The starting design is a 67-residue minibinder with a helix and three strands, set against a thioesterase domain-containing protein from Actinomycetota.

Target sequence: MTDTHGPDRTTDPTAPAPAATGGPDAPRHAYEAMGLRTAGTLIERMGIELDEVGADRVTARMPVAGNTQPAGLLHGGASVVLAETLGSIAAQLHGGPGRAAVGIEVNATHHRGVRDGWVHGEAVAVHRGRTTASYEIVVSDDEGRRVCTARLTCMILSLD

Starting binder sequence: SKLGERAHRKAMEFYARATKIVKANPDDKDLKVKEIVKVTVGDETLTIKMTLDANGDLYLRFDYERN

Modelled complex:
């Protein structure tokens, strides 16, 4: 795996680069383009901004500000919400039209505290089956250091 | 929003067209069908870069501007 190409990299040069999103409305419009409404949701409250989406991989960032626990560090649960969000979007794309992805298990291990800036989540498919899909999510700080490792399992249900 | 709804329709239209192309070329395992769509409503523009690969997997990238 090659994950280094210069100082301003978006991780692996063989992976799709994260989309640059501008302005305060960009996160909402990306979700809406996928048919998802985020007004009044936890996604909106936590400021989760999508970068790139696909059934094999979804990336996003989330601010630390507004998502801290009483000691001033990123709340571990905030990382879990980020992980659930990314894995669920990927699973929904895996399922495609006429099916829905429903999260049934999430787990997380927290490795490092983050006091300010952003965290960056990357969900990568571990298993993409007909009735289940599983994703590993790594949450990193602005310097690429691992903050949280999570796994999400979704059921893929037919809507007919 | 109007912007998001139009973008969603464009993404679904691409998915349908690109799926036909991918299914018509089952032996091309490196096939990628790509399209860039810009949607403007008022002073807001959303650019969507879309790819459908040979496995039928959809990938999206977004860029948003406001004048």
């Amino acid at each position: 795996m090659t994950d280094t190409h210069g100082p301003d990299r978006t991780t692996d040069p063989t992976a799709p680069a994260p989309a640059a999103t501008g302005g305060p409305d960009a996160p909402r419009h990306a979700y809406e383009a996928m048919g998802l409404r985020t007004a009044g949701t936890l996604i909106e409250r936590m400021g989760i901004e999508l970068d790139e989406v696909g059934a094999d991989r979804v990336t996003a960032r989330m601010p630390v500000a507004g998502n801290t626990q009483p000691a001033g560090l990123l709340h571990g649960g905030a990382s879990v919400v980020l992980a659930e969000t990314l894995g669920s979007i990927a699973a929904q794309l895996h399922g495609g039209p006429g099916r829905a992805a429903v999260g049934i298990e999430v787990n997380a291990t927290h490795h490092r505290g983050v006091r300010d800036g952003w965290v960056h989540g990357e969900a990568v498919a571990v298993h993409r089956g007909r009735t289940t899909a599983s994703y590993e999510i790594v949450v990193s700080d602005d310097e690429g250091r691992r903050v949280c490792t999570a796994r999400l399992t979704c059921m893929i249900l037919s809507l007919d | 929003s109007k912007l998001g709804e139009r973008a969603h329709r464009k993404a679904m239209e691409f998915y349908a067209r690109a799926t036909k192309i991918v299914k018509a070329n089952p032996d091309d395992k490196d096939l990628k069908v790509k399209e860039i769509v810009k949607v403007t409503v008022g002073d807001e523009t959303l650019t969507i870069k879309m790819t459908l690969d040979a496995n039928g997997d959809l990938y999206l990238r977004f860029d948003y501007e406001r004048n």

The binder's helix lies against the target helix bearing His29 and Ala33, while its third strand pairs with the target strand around Val53. All structures and outcomes are computed rather than measured, with each change judged by how a prediction model rates the interface. Each trial alters the parent sequence, meaning the best binder so far.

## Trial 1: L58Y/L60I/F62L

In the binder's third strand, Leu58 grazes the target, Leu60 rests on target Met34 and Val53, and Phe62 covers target Ala30 and Ala33. With all three replaced, the modelled interface deteriorates sharply. No reliable pose emerges. Reshaping this hydrophobic face may spoil its fit, though no single substitution can be blamed.

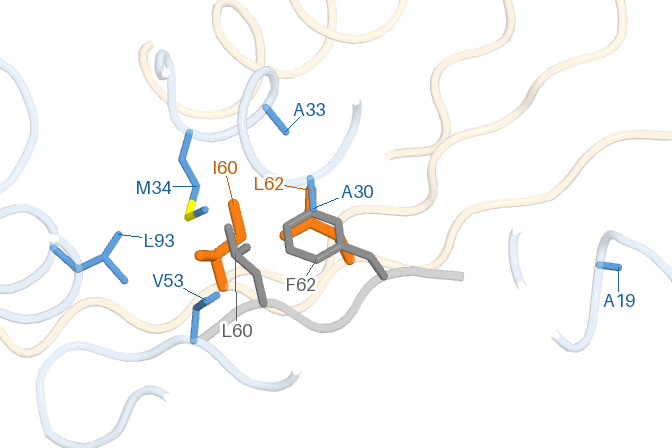
F62L and L60I near target Ala30, Ala33, Met34 and Val53, with old side chains gray, new ones orange and target residues blue. In every panel, a dashed line is a polar contact in that particular model; the description keeps to bonds found in a majority of the models.

## Trial 2: G4Y

Gly4, in the binder's helix, lightly touches target His29, Glu32 and Ala33. Tyrosine makes the modelled interface deteriorate severely, and the binder cannot be placed with confidence. Glycine probably permits a close approach between helices that an aromatic ring obstructs.

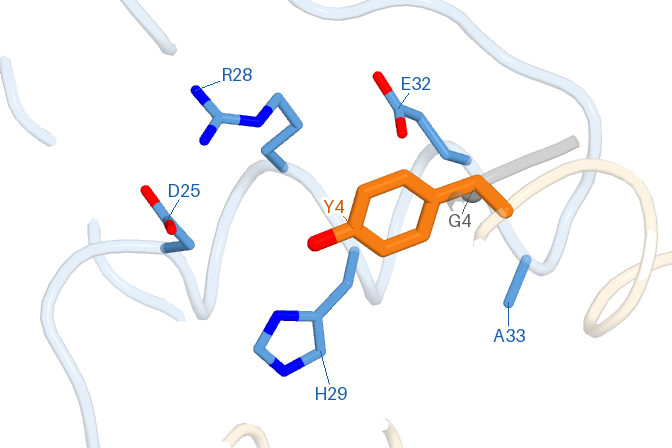
G4Y beside target His29, Glu32 and Ala33.

## Trial 3: R61K

Arg61 on the binder's third strand lies against target Glu52 and forms a salt bridge with it. The modelled interface improves with lysine, and R61K is carried forward. Lys61 keeps those contacts and adds a salt bridge to target Asp51, while binder Tyr64 leaves target Gly23. The compact amino group may sit better between the neighboring carboxylates.

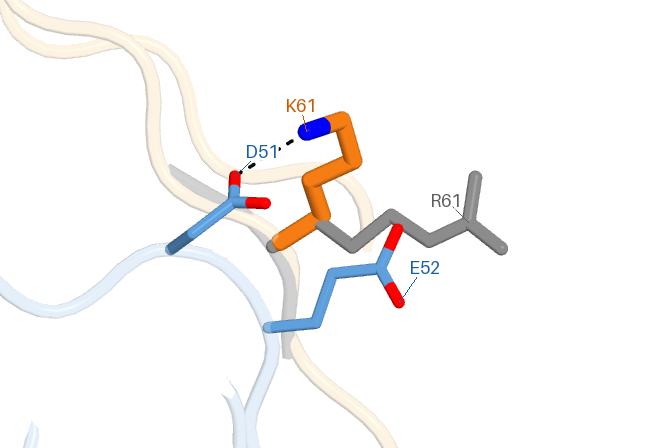
R61K with target Asp51 and Glu52, the old binder overlaid on the new pose.

## Trial 4: E44Q/F62Y/Y64R

Binder Glu44 hydrogen-bonds to target His29, and binder Tyr64 rests on target Ala26 and His29. The parent's Phe62 now meets target Ala30, Met34 and Val53 and pairs its backbone with Asp51. After these substitutions, the modelled interface deteriorates.

In a different pose, Gln44 has no stable contact, Tyr62 lies on target Leu50, Asp51 and Val53, and Arg64 reaches target Glu49 and the Leu50 backbone. The added strand contacts apparently fail to replace those lost on the target helix.

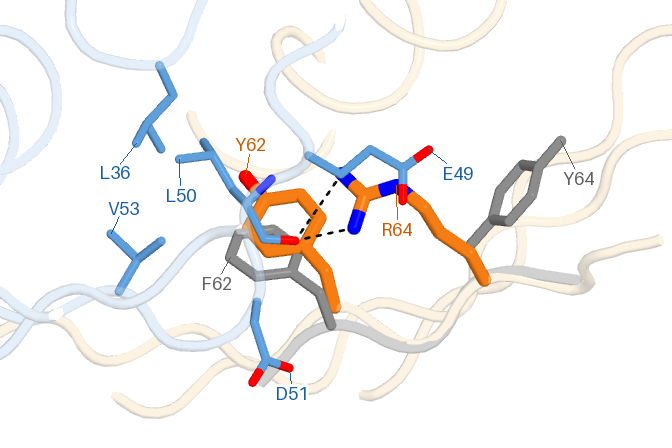
F62Y and Y64R near target Glu49, Leu50, Asp51 and Val53, the old binder overlaid on the new pose.

## Trial 5: S1Y

The binder's terminal Ser1 makes hydrogen bonds to target His29 and Glu32. When it becomes tyrosine, the modelled interface deteriorates. Tyr1 finds no lasting partner, suggesting that polar contacts are surrendered with nothing in return.

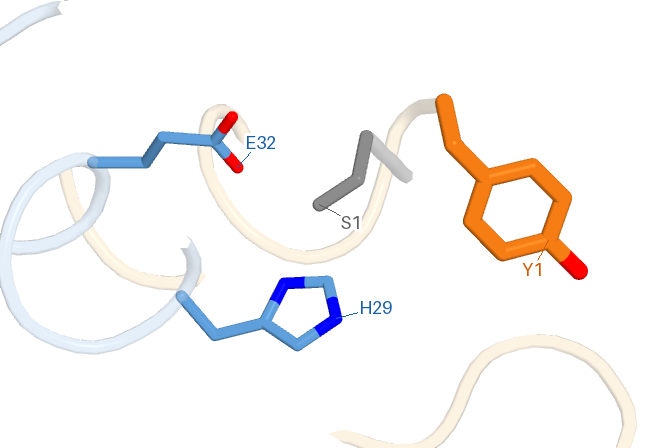
S1Y near target His29 and Glu32.

## Trial 6: S1L/E44L/D57V

Binder Ser1 and Glu44 both hydrogen-bond to target His29, while binder Asp57 forms a salt bridge with target Arg128. Making all three hydrophobic causes the modelled interface to deteriorate greatly, leaving no dependable pose. The combined loss of polar partners is a plausible cause.

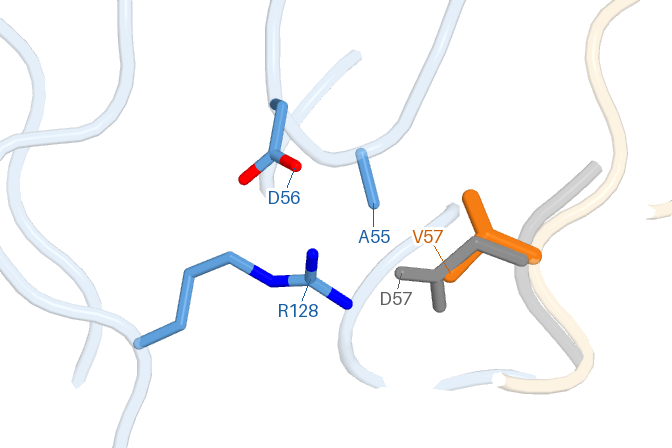
D57V near target Asp56 and Arg128, the variant overlaid on the parent's pose.

## Trial 7: H8V/Y64I/N67M

Binder His8 sits against target Ala33 and Gly35, hydrogen-bonding to the Ala33 backbone. Binder Tyr64 meets target Ala26 and His29, and the terminal Asn67 has no regular partner. The modelled interface deteriorates steeply, and the binder's placement becomes uncertain. Valine and isoleucine may be poor stand-ins for the polar rings, but their effects are not separated.

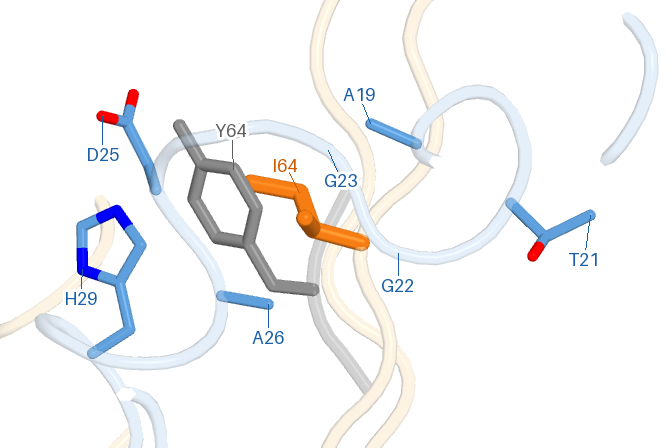
Y64I near target Asp25, Ala26 and His29.

## Trial 8: Y59T

Tyr59 on the binder's third strand covers target Gly54 and hydrogen-bonds to target Asp56. With threonine, the modelled interface improves greatly, so Y59T joins R61K in the parent sequence. Thr59 contacts target Glu52, and binder Leu60 regains its packing against target Val53. Threonine favors strand conformations, and may help the paired strands settle together.

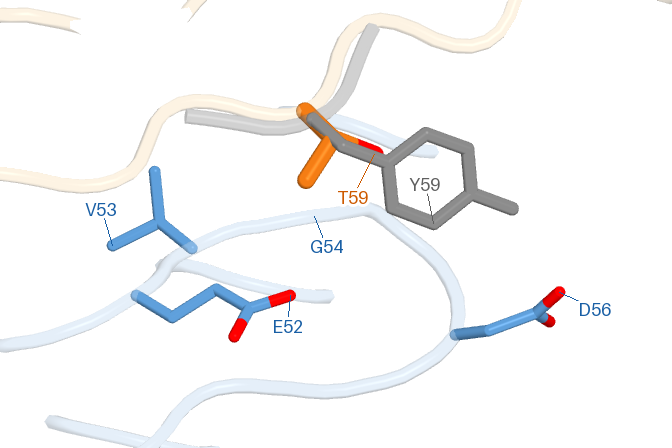
Y59T alongside target Glu52, Val53, Gly54 and Asp56.

## Trial 9: G4R

Arginine replaces binder Gly4, which skims target His29, Glu32 and Ala33. The modelled interface deteriorates drastically, with no trustworthy pose. Although arginine could in principle pair with Glu32, lack of room probably outweighs the attraction.

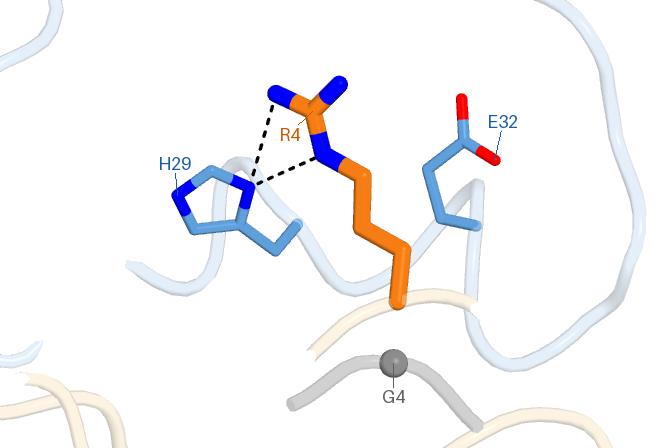
G4R beside target His29 and Glu32.

## Trial 10: E13K

Glu13 on the binder's helix makes no persistent target contact. Reversing its charge leaves the modelled interface essentially unchanged, and the parent sequence stays. Lys13 is equally unengaged, which likely explains the tolerance.

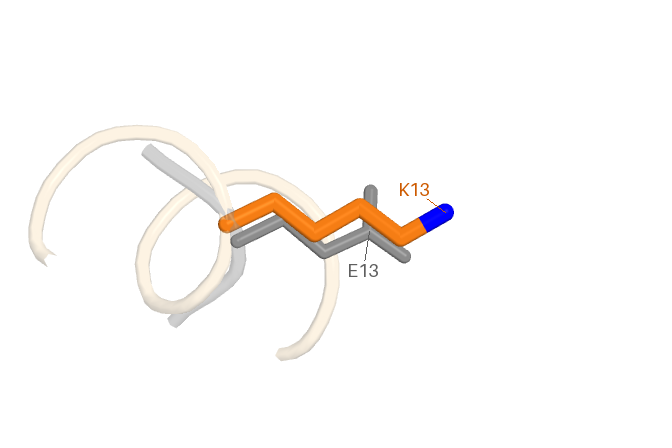
E13K, with no target residue near enough to draw.

## Trial 11: D57K

Binder Asp57 pairs with target Arg128 but also lies near the like charge of target Asp56. On switching to lysine, the modelled interface deteriorates sharply. No convincing pose remains. Any attraction to Asp56 seems insufficient to offset breaking the salt bridge and setting a positive charge beside Arg128.

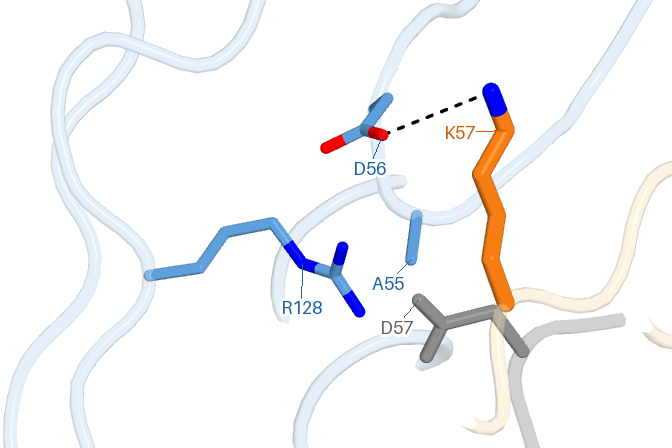
D57K near target Ala55, Asp56 and Arg128.

## Trial 12: L3F/L58E/Y64L

Binder Leu3 and Tyr64 both lean on target His29, and binder Leu58 brushes target Val53, Gly54 and Ala55. Here the modelled interface deteriorates severely, and the pose is unresolved. Partly burying a charge at position 58 could be responsible, as could altered packing around His29.

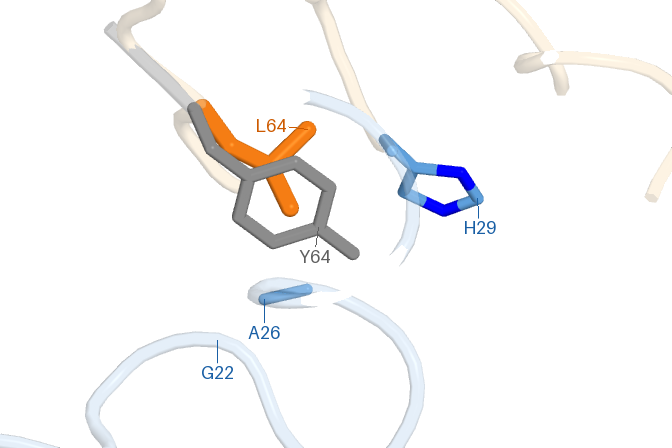
Y64L near target Ala26 and His29, the variant overlaid on the parent's pose.

## Trial 13: R17K/I36T/L46F

Of binder Arg17, Ile36 and Leu46, only the leucine consistently touches the target, at His29. The modelled interface holds about level, and the substitutions are not kept. Phe46 reaches target Ala30 as well as His29, while the other two remain unengaged. There appears to be room for a ring, without evident benefit.

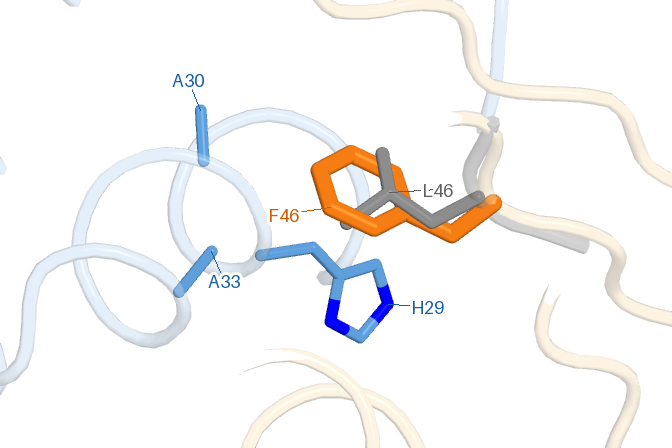
L46F beside target His29, Ala30 and Ala33.

## Trial 14: L60F

Binder Leu60 nestles against target Met34 and Val53 and shares a backbone hydrogen bond with the latter. The modelled interface deteriorates with phenylalanine. Phe60 retains these contacts, but binder His8 loses its hydrogen bond to the backbone of target Gly35. The rigid ring may nudge the binder's helix out of position.

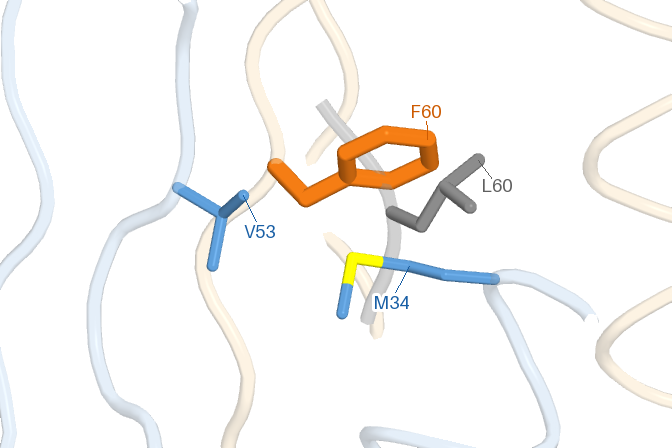
L60F against target Met34 and Val53.

## Trial 15: G4L

Binder Gly4, in glancing contact with target His29, Glu32 and Ala33, becomes leucine. The modelled interface deteriorates heavily, and no pose is credible. Aromatic, charged and aliphatic replacements all behave alike, which points to size as the likely problem.

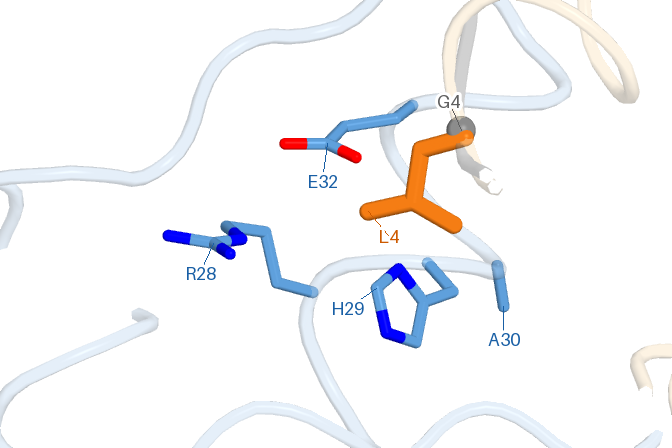
G4L near target His29 and Glu32, the variant overlaid on the parent's pose.

## Trial 16: H8N/T59R/F62V

Binder His8 hydrogen-bonds to the target backbone at Ala33 and Gly35, Thr59 touches target Glu52, and Phe62 covers target Ala30, Met34 and Val53. Replacing them together, the modelled interface deteriorates markedly.

The pose shifts. Asn8 keeps the Ala33 bond and meets target His29, Arg59 forms salt bridges with target Glu52 and Asp56, and Val62 moves to target Pro27 and Tyr31, losing the backbone bond to Asp51. New salt bridges apparently cannot compensate for disturbed packing and strand pairing.

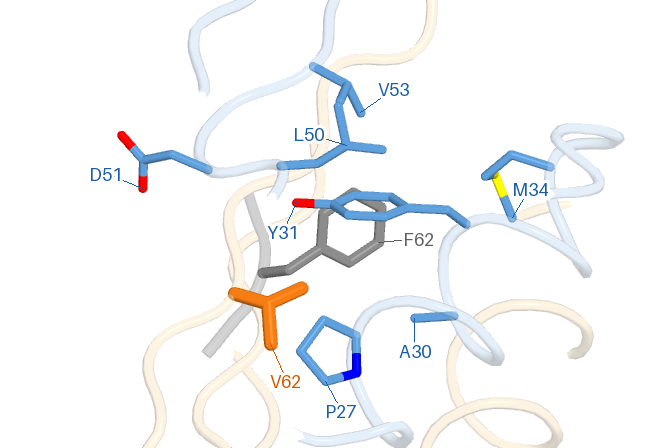
F62V among target Pro27, Ala30, Tyr31, Met34 and Val53.

## Trial 17: H8W/L46R/D57P

Binder His8, Leu46 and Asp57 engage the target at Ala33 and Gly35, at His29, and at Arg128, respectively. The modelled interface deteriorates greatly under these substitutions. The binder adopts another pose, with Trp8 on target Met34, Gln92 and Leu93, and neither Arg46 nor Pro57 holding a contact. Removing several anchors at once probably dislodges it.

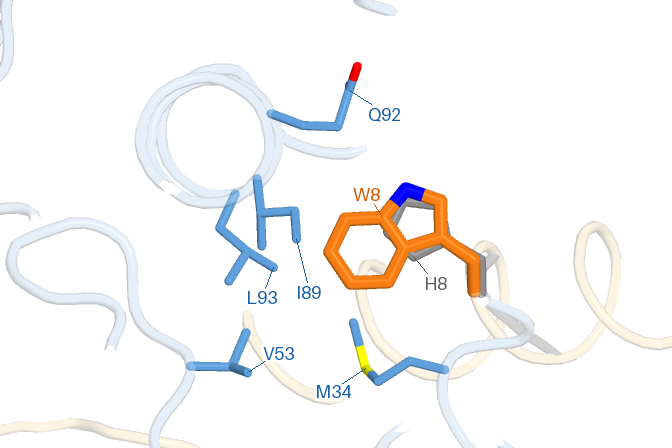
H8W near target Met34, Gln92 and Leu93, the old binder overlaid on the new pose.

## Trial 18: H8W/D57W/F62H

Tryptophans replace binder His8, beside target Ala33 and Gly35, and binder Asp57, the partner of target Arg128. Histidine replaces Phe62 over target Ala30, Met34 and Val53. The modelled interface deteriorates drastically, yielding no reliable placement. Added bulk, a lost salt bridge and a polar ring on a hydrophobic patch could each contribute.

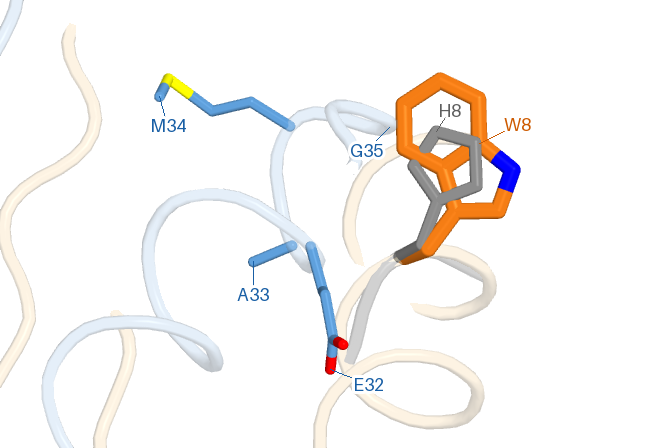
H8W near target Ala33, Met34 and Gly35, the variant overlaid on the parent's pose.

## Trial 19: S1D/A7L/L60M

Binder Ser1 hydrogen-bonds to target His29 and Glu32, Ala7 touches target Ala33, and Leu60 rests on target Met34 and Val53. The modelled interface improves, and all three substitutions are kept.

Asp1 only grazes target Arg28 and His29, Leu7 spans target His29 and Ala33, and Met60 retains the packing and backbone bond with target Val53. Binder His8 loses its hydrogen bonds to the target backbone but gains target Met34, which binder positions 60 and 62 relinquish. Binder Val41 and Glu44 gain contacts with target Asp25 and Ala26, respectively. Broader packing along the target helix may outweigh the lost hydrogen bonds, though no substitution can be credited alone.

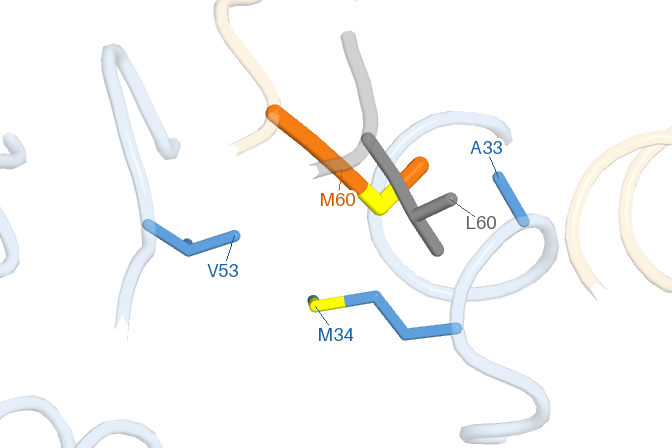
L60M near target Ala33, Met34 and Val53.

## What the predictions favor

The best design carries S1D/A7L/Y59T/L60M/R61K. Its modelled interface is confidently predicted and greatly improved over the start.

Final binder sequence: DKLGERLHRKAMEFYARATKIVKANPDDKDLKVKEIVKVTVGDETLTIKMTLDANGDLTMKFDYERN

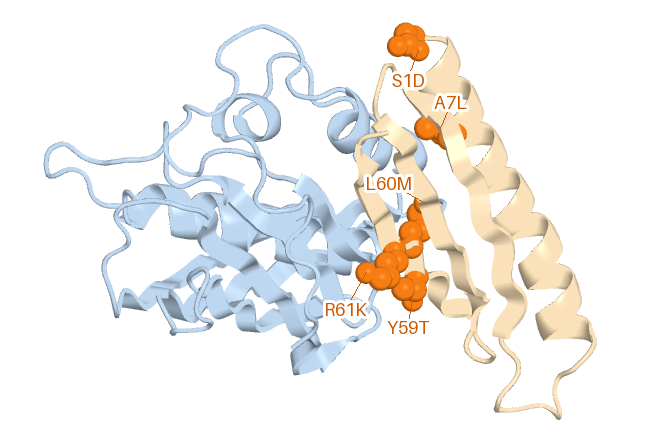
The final complex, with the target pale blue, the binder pale orange and side chains that differ from the start as orange spheres.

The predictions favor a binder that combines strand pairing with close packing on the target helix. Binder positions 60 and 62 make backbone hydrogen bonds to target Val53 and Asp51, with a flexible hydrophobic side chain preferred at 60 and phenylalanine retained at 62. Threonine suits position 59 far better than tyrosine. Lysine is favored over arginine at 61, although its salt bridges are not among the final contacts. Aspartate at 57 supplies a partner for target Arg128.

Along the target helix, binder leucines at 3, 7 and 46 surround target His29, His8 covers target Ala33 to Gly35, and Tyr64 lies over target Ala26, Pro27 and Ala30. The case for keeping the binder's His8, Phe62 and Tyr64 rests on combined substitutions, whereas glycine at 4 is supported directly. The changes to avoid are bulk at 4, a positive charge at 57, phenylalanine at 60 and tyrosine at 1.